# Mutating a nanobody against a putative pyridoxamine 5'-phosphate oxidase domain

The site on this target mixes hydrophobic side chains with arginines and backbone groups from strands and loops. A binder must cover the nonpolar surface while supplying partners for the polar groups it takes away from water. The target is a Nocardioidaceae protein containing a putative pyridoxamine 5'-phosphate oxidase domain, and the binder is a 118-residue nanobody. All structures and effects on binding are computed, so they are plausible estimates rather than measurements.

Target sequence: MTAALVAESARRSRVCWLSYAYDEAGDRVRVEGRLVWHLWHEDALVVLSCPGPAEQVLPGIDRTGRVEVTMRSKDTKGRLLTWTGMVEVVEVGTASWSGHVEALLGVRLNLPDVDAAREDWAEHGIIVRIRPLPAPVG

Starting nanobody: QVQLVETGGGLVQAGGSLRLSCATSGFTYSFYVMGWYRQAPGKERELVASITNDGTTNYADSVKGRFTISRDNAKNTISLEMNSLKPDDTAVYYCNISPIGNDEYQNWGQGTQVTVSS

Folding the sequences together gives this model.
């Protein structure tokens, strides 16, 4: 699976399915095929998790190091493409956070109060970057 | 308030076809999924087909190739074309709309009965 195919497929889609696992209270919890909306930004799949009736919640996404991403492939006539990514949490209060928030707001059309969303995301939200793992050299 | 109204259910013989429709209104989600679920007596409700607001579809393995979900953005309706119906497709079919990635804010229709006789 080439990095170019992943990037192109991610740029042409707004939704994907995530599968991952995280530890909670001594148990390994699995999330399988969770449908999420996303944005391809600066060579990573960017996903917001935030509580609220119109928001998406990704339990444990900030406590998993890896995720399997499934999306419709552009070059395989809409066949499913699955790849593994590394998860990096974007730290609130940094320039990186601010840049990611503005990029995400750019695709949240019809949001009634952008300033309230910025505040809510900073207070209650998690933004992650999911970067494709490098192919083995070999 | 979100409103979902299903139509098109009924009795049909095996091998026949039906088309379900769901009219939706009263929601303002930026990213959402609409779908059809079904529940047969004594069984849990299961996903049949879904479509996102950007047109991405998903189907249960049991209906792939026989059912087609489609969406009319201008009328805020979704449809399920059901071909090659089998007795195992007998169930109450429910329309659903929800924000993508949010388990708590599911919006369900009242359901429409589909009965496939052998």
């Amino acid at each position: 699976m080439t990095a170019a195919l992943v990037a192109e497929s991610a740029r042409r889609s707004r939704v994907c399915w995530l599968s991952y696992a995280y530890d909670e209270a001594g148990d390994r919890v699995r999330v399988e095929g969770r449908l999420v909306w996303h944005l391809w930004h600066e060579d990573a799949l960017v996903v917001l998790s935030c509580p609220g009736p119109a928001e998406q919640v990704l339990p444990g996404i900030d406590r998993t190091g890896r995720v399997e991403v499934t999306m419709r492939s552009k070059d395989t006539k809409g066949r499913l493409l699955t790849w593994t990514g590394m998860v990096e949490v974007v730290e609130v209060g940094t320039a990186s956070w601010s840049g990611h928030v503005e990029a995400l707001l750019g695709v949240r059309l019809n949001l009634p109060d952008v300033d309230a969303a910025r505040e809510d995301w900073a207070e209650h939200g998690i933004i992650v970057r999911i970067r494709p793992l490098p192919a083995p050299v070999g | 308030q979100v409103q979902l109204v299903e139509t098109g259910g009924g009795l049909v013989q095996a091998g026949g076809s039906l088309r379900l429709s769901c009219a939706t209104s009263g929601f303002t989600y930026s990213f959402y999924v609409m779908g059809w679920y079904r529940q047969a007596p004594g069984k849990e409700r299961e996903l049949v087909a879904s479509i996102t607001n950007d047109g991405t579809t998903n189907y249960a393995d049991s209906v792939k190739g026989r059912f087609t979900i489609s969406r009319d953005n201008a009328k805020n309706t979704i449809s399920l074309e059901m071909n090659s119906l089998k007795p195992d497709d007998t169930a109450v079919y429910y329309c659903n709309i929800s924000p993508i990635g949010n388990d708590e804010y599911q919006n369900w229709g009242q359901g429409t009965q589909v009965t496939v006789s052998s």

Residues are numbered sequentially along each chain, not by an antibody scheme. Each mutant is made from and compared with the parent, the best design up to that point.

## 1. T57W

Binder Thr57, in CDR2, hydrogen-bonds through its backbone to target Arg72. The model suggests that T57W enhances binding, and the mutant becomes the parent. Trp57 keeps that bond and also lies against target Arg72 and Gly78, while binder Asp54 and Ile100 gain contacts with target Arg14 and Val15, respectively. The broad indole probably helps by covering arginine surface that threonine leaves exposed.

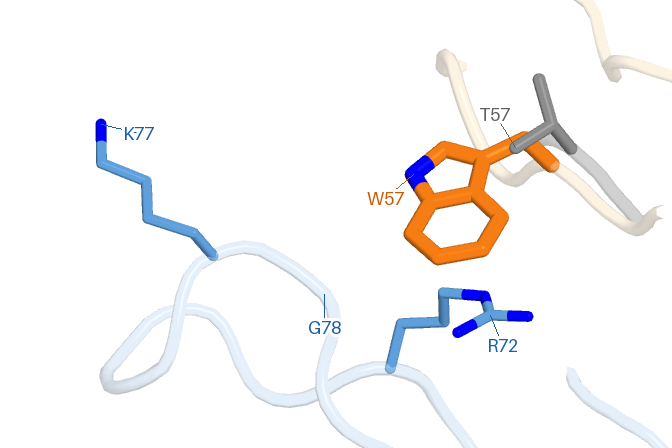
T57W beside target Arg72, Lys77 and Gly78, with the old side chain in gray, the new one in orange and target residues in blue. Here and below, any dashes link polar atoms that lie close in one sampled model; the text counts only contacts that most of the models share.

## 2. G101V

Binder Gly101, in CDR3, uses its backbone to hydrogen-bond with target Arg34 and the main chain of target Val57. G101V appears, in the prediction, to compromise binding severely. The mutant cannot be placed on the target with confidence. So close a backbone approach may leave no room for a side chain, or may require a conformation that favors glycine.

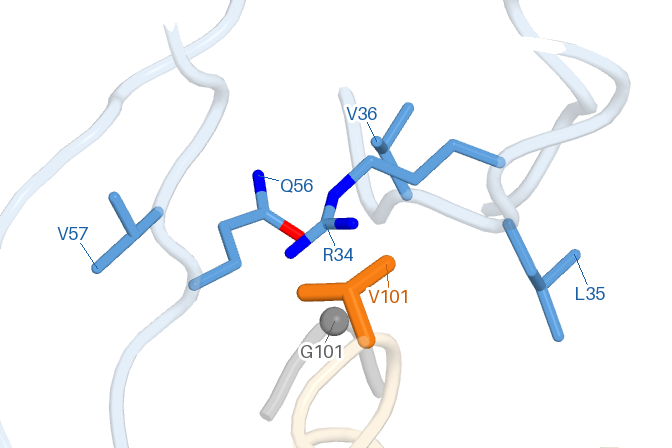
G101V with target Arg34, Leu35, Val36, Gln56 and Val57.

## 3. N102G

Binder Asn102, in CDR3, hydrogen-bonds to the backbone of target Gly52 and Glu55. The computed result for N102G is a setback. Gly102 only grazes target Glu55, and the contacts of binder Ile100 with target Trp37 and of binder Gly101 with target Val57 disappear. The asparagine amide therefore seems to steady the neighboring stretch of CDR3.

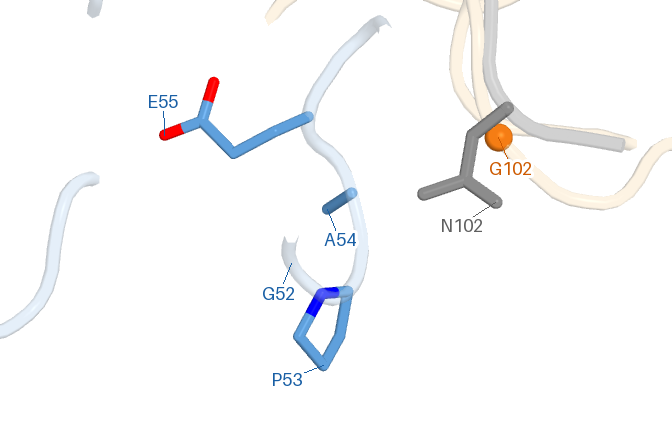
N102G with target Gly52, Pro53, Ala54 and Glu55.

## 4. G101R

This mutation puts a long, charged side chain on binder Gly101, whose backbone bonds to target Arg34 and Val57. With G101R present, the binder's hold is expected to loosen sharply. As with valine, no reliable arrangement of the complex emerges. Since such different side chains have the same effect, restricted space or backbone geometry is a likelier cause than charge.

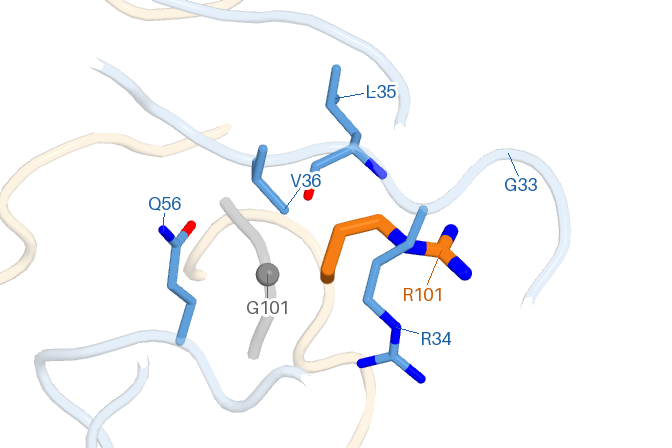
G101R with target Gly33, Arg34, Leu35, Val36 and Gln56.

## 5. F31I

Binder Phe31, in CDR1, nestles among target Arg14, Trp37, Val107 and Arg108. The modelled grip of the F31I mutant loosens greatly. Ile31 reaches only Trp37, and binder Gly101 loses its backbone bond to target Val57. A shorter, β-branched side chain apparently cannot span this patch as a flat ring does.

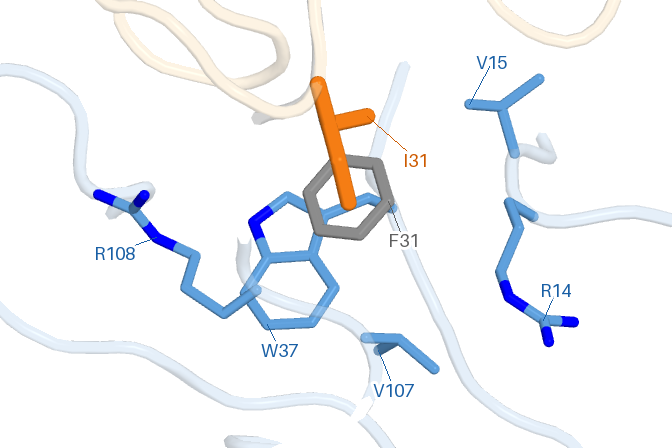
F31I with target Arg14, Val15, Trp37, Val107 and Arg108.

## 6. N102K

Lysine replaces binder Asn102, the partner of the target backbone at Gly52 and Glu55. The predicted consequence of N102K for complex formation is a loss. Lys102 preserves those bonds and touches target Pro53, and the backbone of binder Tyr29 gains a bond to target Asn110. However, binder Phe31 parts from target Val107 and Arg108, and binder Ile100 from target Trp37. The longer side chain may keep its bonds only by shifting the binder.

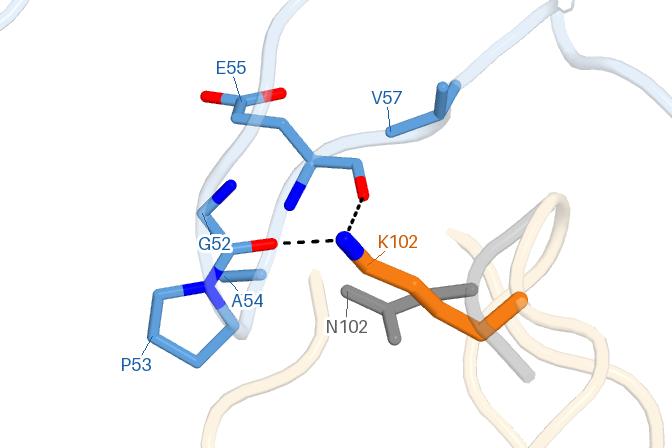
N102K with target Gly52, Pro53, Ala54, Glu55 and Val57.

## 7. S30L

Binder Ser30, in CDR1, hydrogen-bonds to target Arg108 and the backbone of target Leu109. According to the model, S30L likely diminishes binding. Leu30 rests against target Arg108, Leu109 and Asn110 but forms no hydrogen bonds, although binder Asn58 gains one to target Arg72. Nonpolar contact seems a poor substitute for polar partners along this loop.

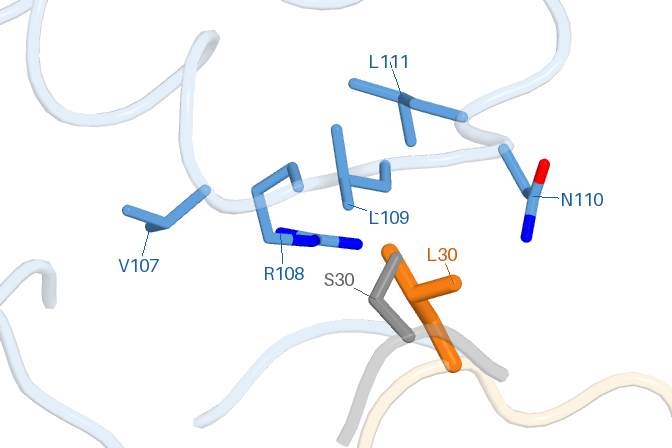
S30L with target Val107, Arg108, Leu109, Asn110 and Leu111.

## 8. Y105T

Binder Tyr105, in CDR3, leans on target Pro53. Y105T appears to boost the computed binding and is carried forward. Thr105 hydrogen-bonds to the backbone of Pro53, while binder Trp57 loses touch with target Gly78. A small polar residue may suit this loop better than a bulky ring, though the contacts alone do not establish why.

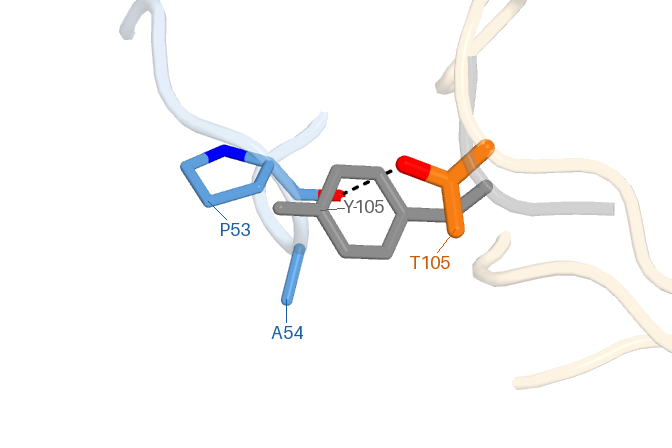
Y105T with target Pro53 and Ala54.

## 9. S30D

In the current parent, binder Ser30 contacts target Arg108 and Leu109, hydrogen-bonding to the former and to the backbone of the latter. S30D is a predicted improvement and joins the parent. Asp30 forms a salt bridge with Arg108, keeps the Leu109 bond, and adds bonds to the backbone and side chain of target Asn110. A carboxylate plausibly complements both the positive charge and the hydrogen-bond donors of this loop, which leucine cannot do.

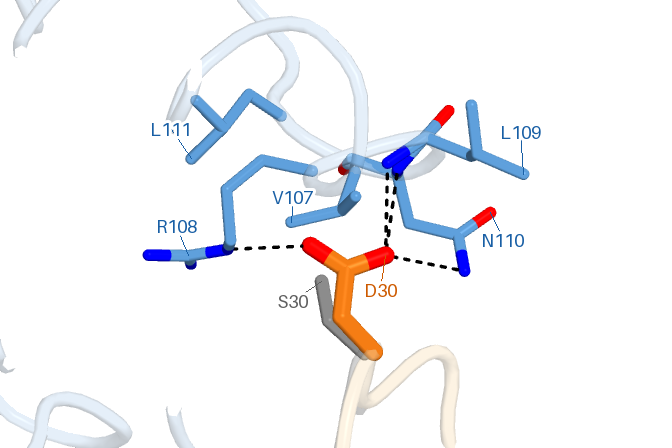
S30D with target Val107, Arg108, Leu109, Asn110 and Leu111.

## 10. N58S

Binder Asn58, in CDR2, sits against target Trp17. With N58S in place, the binder's hold is expected to stay about the same, and the parent is retained. Ser58 leaves Trp17 and merely brushes target Arg72, suggesting that the asparagine contact contributes little.

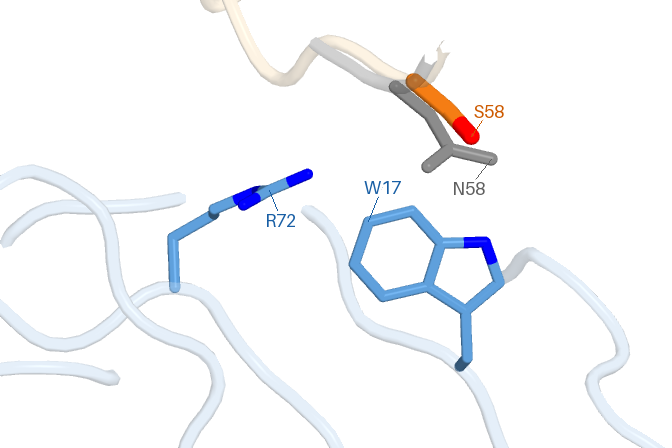
N58S with target Trp17 and Arg72.

## 11. I100F

Binder Ile100, in CDR3, lies along the target strand formed by Leu35, Val36 and Trp37. The predicted grip of the I100F mutant weakens drastically. Yet Phe100 retains those neighbors and adds target Val15. Binder Asp30 gains contact with target Leu109 and binder Gly101 a backbone bond with target Leu35, while binder Asp54 stops resting against target Arg14. These changes do not explain so large a decline, though the ring may strain a space suited to isoleucine.

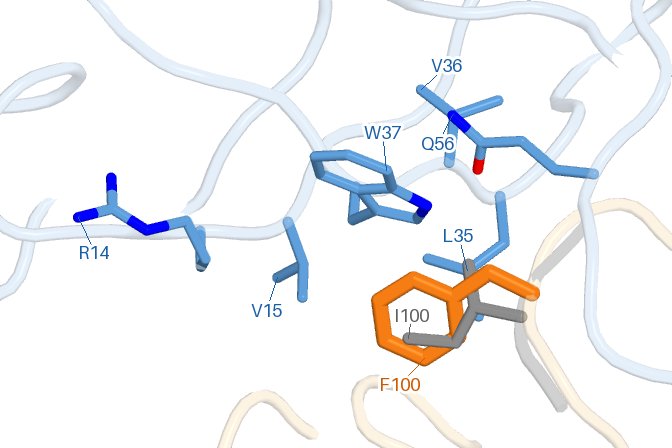
I100F with target Arg14, Val15, Leu35, Val36, Trp37 and Gln56.

## 12. F31L

Leucine replaces the ring of binder Phe31, which touches target Arg14, Trp37, Val107 and Arg108. For complex formation, F31L amounts to a computed loss. Leu31 keeps only Trp37 and Arg108. Binder Asp30 also loses its bonds to the backbone of target Leu109 and Asn110, and binder Tyr29 separates from target Ala54. Together with the isoleucine result, this suggests that hydrophobicity alone is insufficient and that the ring helps position CDR1.

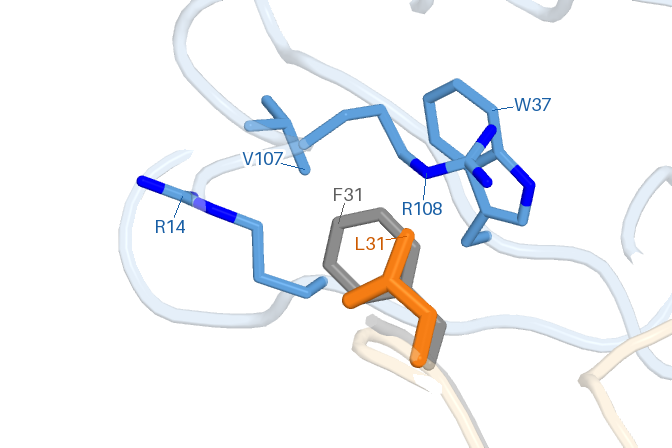
F31L with target Arg14, Trp37, Val107 and Arg108.

## 13. W57T

This mutation restores threonine at binder Trp57, which covers target Arg72 and bonds to it through the backbone. The model indicates that W57T weakens binding. Thr57 makes no persistent contact with the target, and binder Asp54 no longer rests against target Arg14. The reversal supports the inference that the indole helps seat CDR2, even alongside the later mutations.

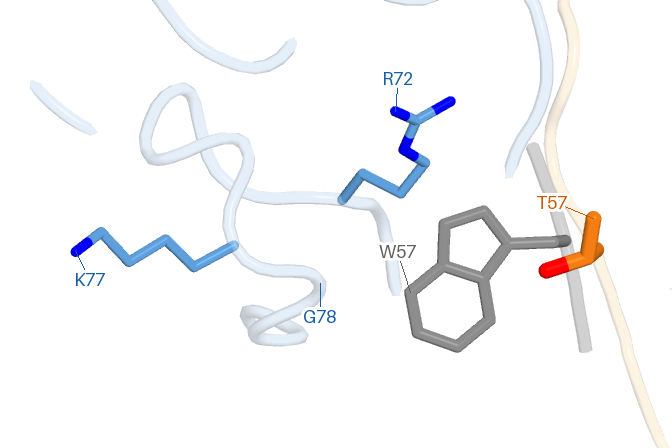
W57T with target Arg72, Lys77 and Gly78.

## 14. T52F

Binder Thr52, in CDR2, touches target Val15. In the prediction, T52F appears to compromise binding. Phe52 extends to target Trp17 and Leu35 as well, binder Asp54 gains a bond to the backbone of target Val15, and binder Thr56 meets target Arg72. The added contacts do not account for the decline; crowding is one possibility.

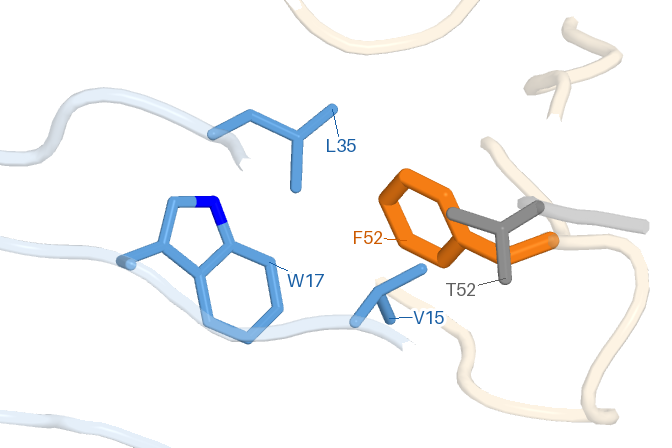
T52F with target Val15, Trp17 and Leu35.

## 15. N102H

Binder Asn102 now touches target Ala54 besides bonding to the backbone of target Gly52 and Glu55. N102H comes out as a predicted setback. His102 keeps the Glu55 bond but trades Gly52 for Pro53, and binder Asp54 gains a bond to the backbone of target Val15. Meanwhile, binder Pro99 loses target Ala54 and binder Gly101 loses target Val57. Each replacement at position 102 disturbs other contacts, implying that asparagine's size and bonding geometry both matter.

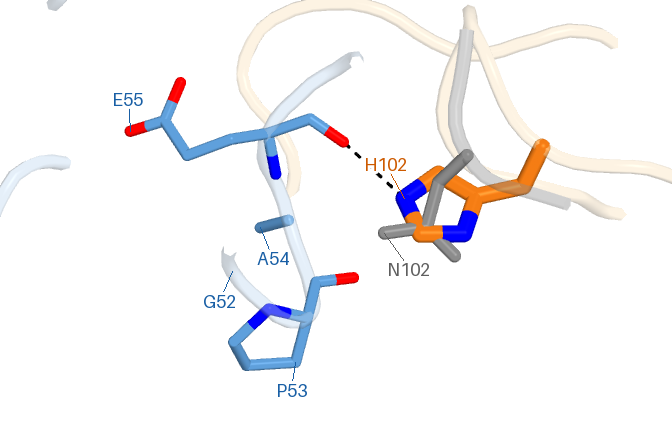
N102H with target Gly52, Pro53, Ala54 and Glu55.

## 16. F31Y

This mutation adds a hydroxyl to binder Phe31, amid target Arg14, Trp37, Val107 and Arg108. With F31Y present, the modelled hold is essentially unchanged, and the parent stands. Tyr31 stays against Arg14, Trp37 and Arg108 and hydrogen-bonds to the backbone of Val107. The ring seems to be the important feature, with the new bond perhaps just repaying the cost of removing the hydroxyl from water.

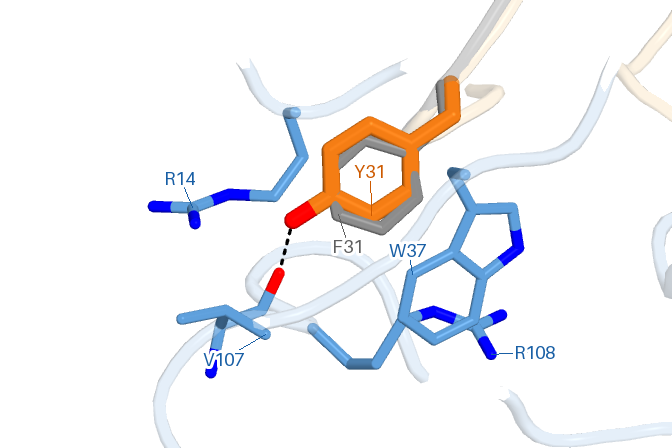
F31Y with target Arg14, Trp37, Val107 and Arg108.

## 17. T52S

Serine removes a methyl group from binder Thr52, next to target Val15. The predicted grip of the T52S mutant neither tightens nor loosens appreciably, so the mutation is not adopted. Ser52 still touches Val15, and binder Asp54 gains a bond to that residue's backbone. Given the phenylalanine result, small size seems to matter more here than the methyl group.

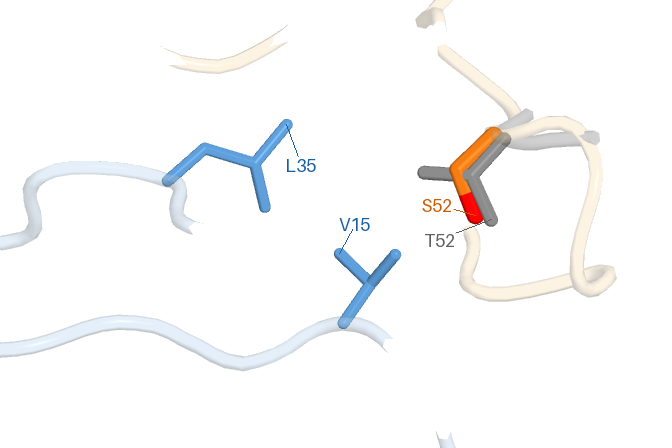
T52S with target Val15 and Leu35.

## The resulting design

The best design is S30D + T57W + Y105T. It is predicted to bind far better than the starting nanobody, and its interface is modelled with confidence.

Final nanobody: QVQLVETGGGLVQAGGSLRLSCATSGFTYDFYVMGWYRQAPGKERELVASITNDGTWNYADSVKGRFTISRDNAKNTISLEMNSLKPDDTAVYYCNISPIGNDETQNWGQGTQVTVSS

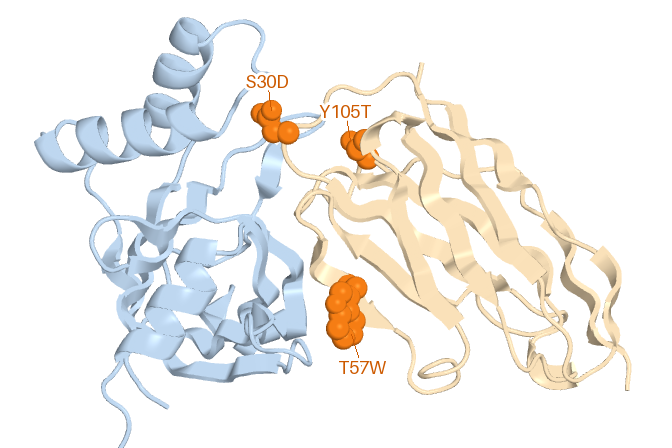
The final complex, with the target in pale blue, the binder in pale orange and side chains that differ from the start as orange spheres.

## What the target wants from a binder

In CDR1, the predictions favor aspartate at binder position 30, facing target Arg108 and the Leu109–Asn110 loop. Position 31 calls for an aromatic ring, phenylalanine or tyrosine, among target Arg14, Trp37, Val107 and Arg108.

In CDR3, they favor Ile100 along target Leu35 to Trp37, Gly101 for close backbone bonding, and Asn102 against the target's Gly52–Glu55 backbone. Threonine is preferred to tyrosine at binder position 105, although its bond to target Pro53 is not evident in the final complex. The salt bridge from binder Asp103 to target Arg34 persists but is untested by mutation.

In CDR2, they favor tryptophan at position 57 against target Arg72 and a small residue at position 52 beside target Val15, while position 58 tolerates asparagine or serine.

The changes to avoid are side chains at binder position 101, aliphatic residues at 30 or 31, replacement of Asn102, and phenylalanine at 52 or 100. On this surface, additional contacts do not reliably improve predicted binding, and side chains matched to the local shape and polarity fare best.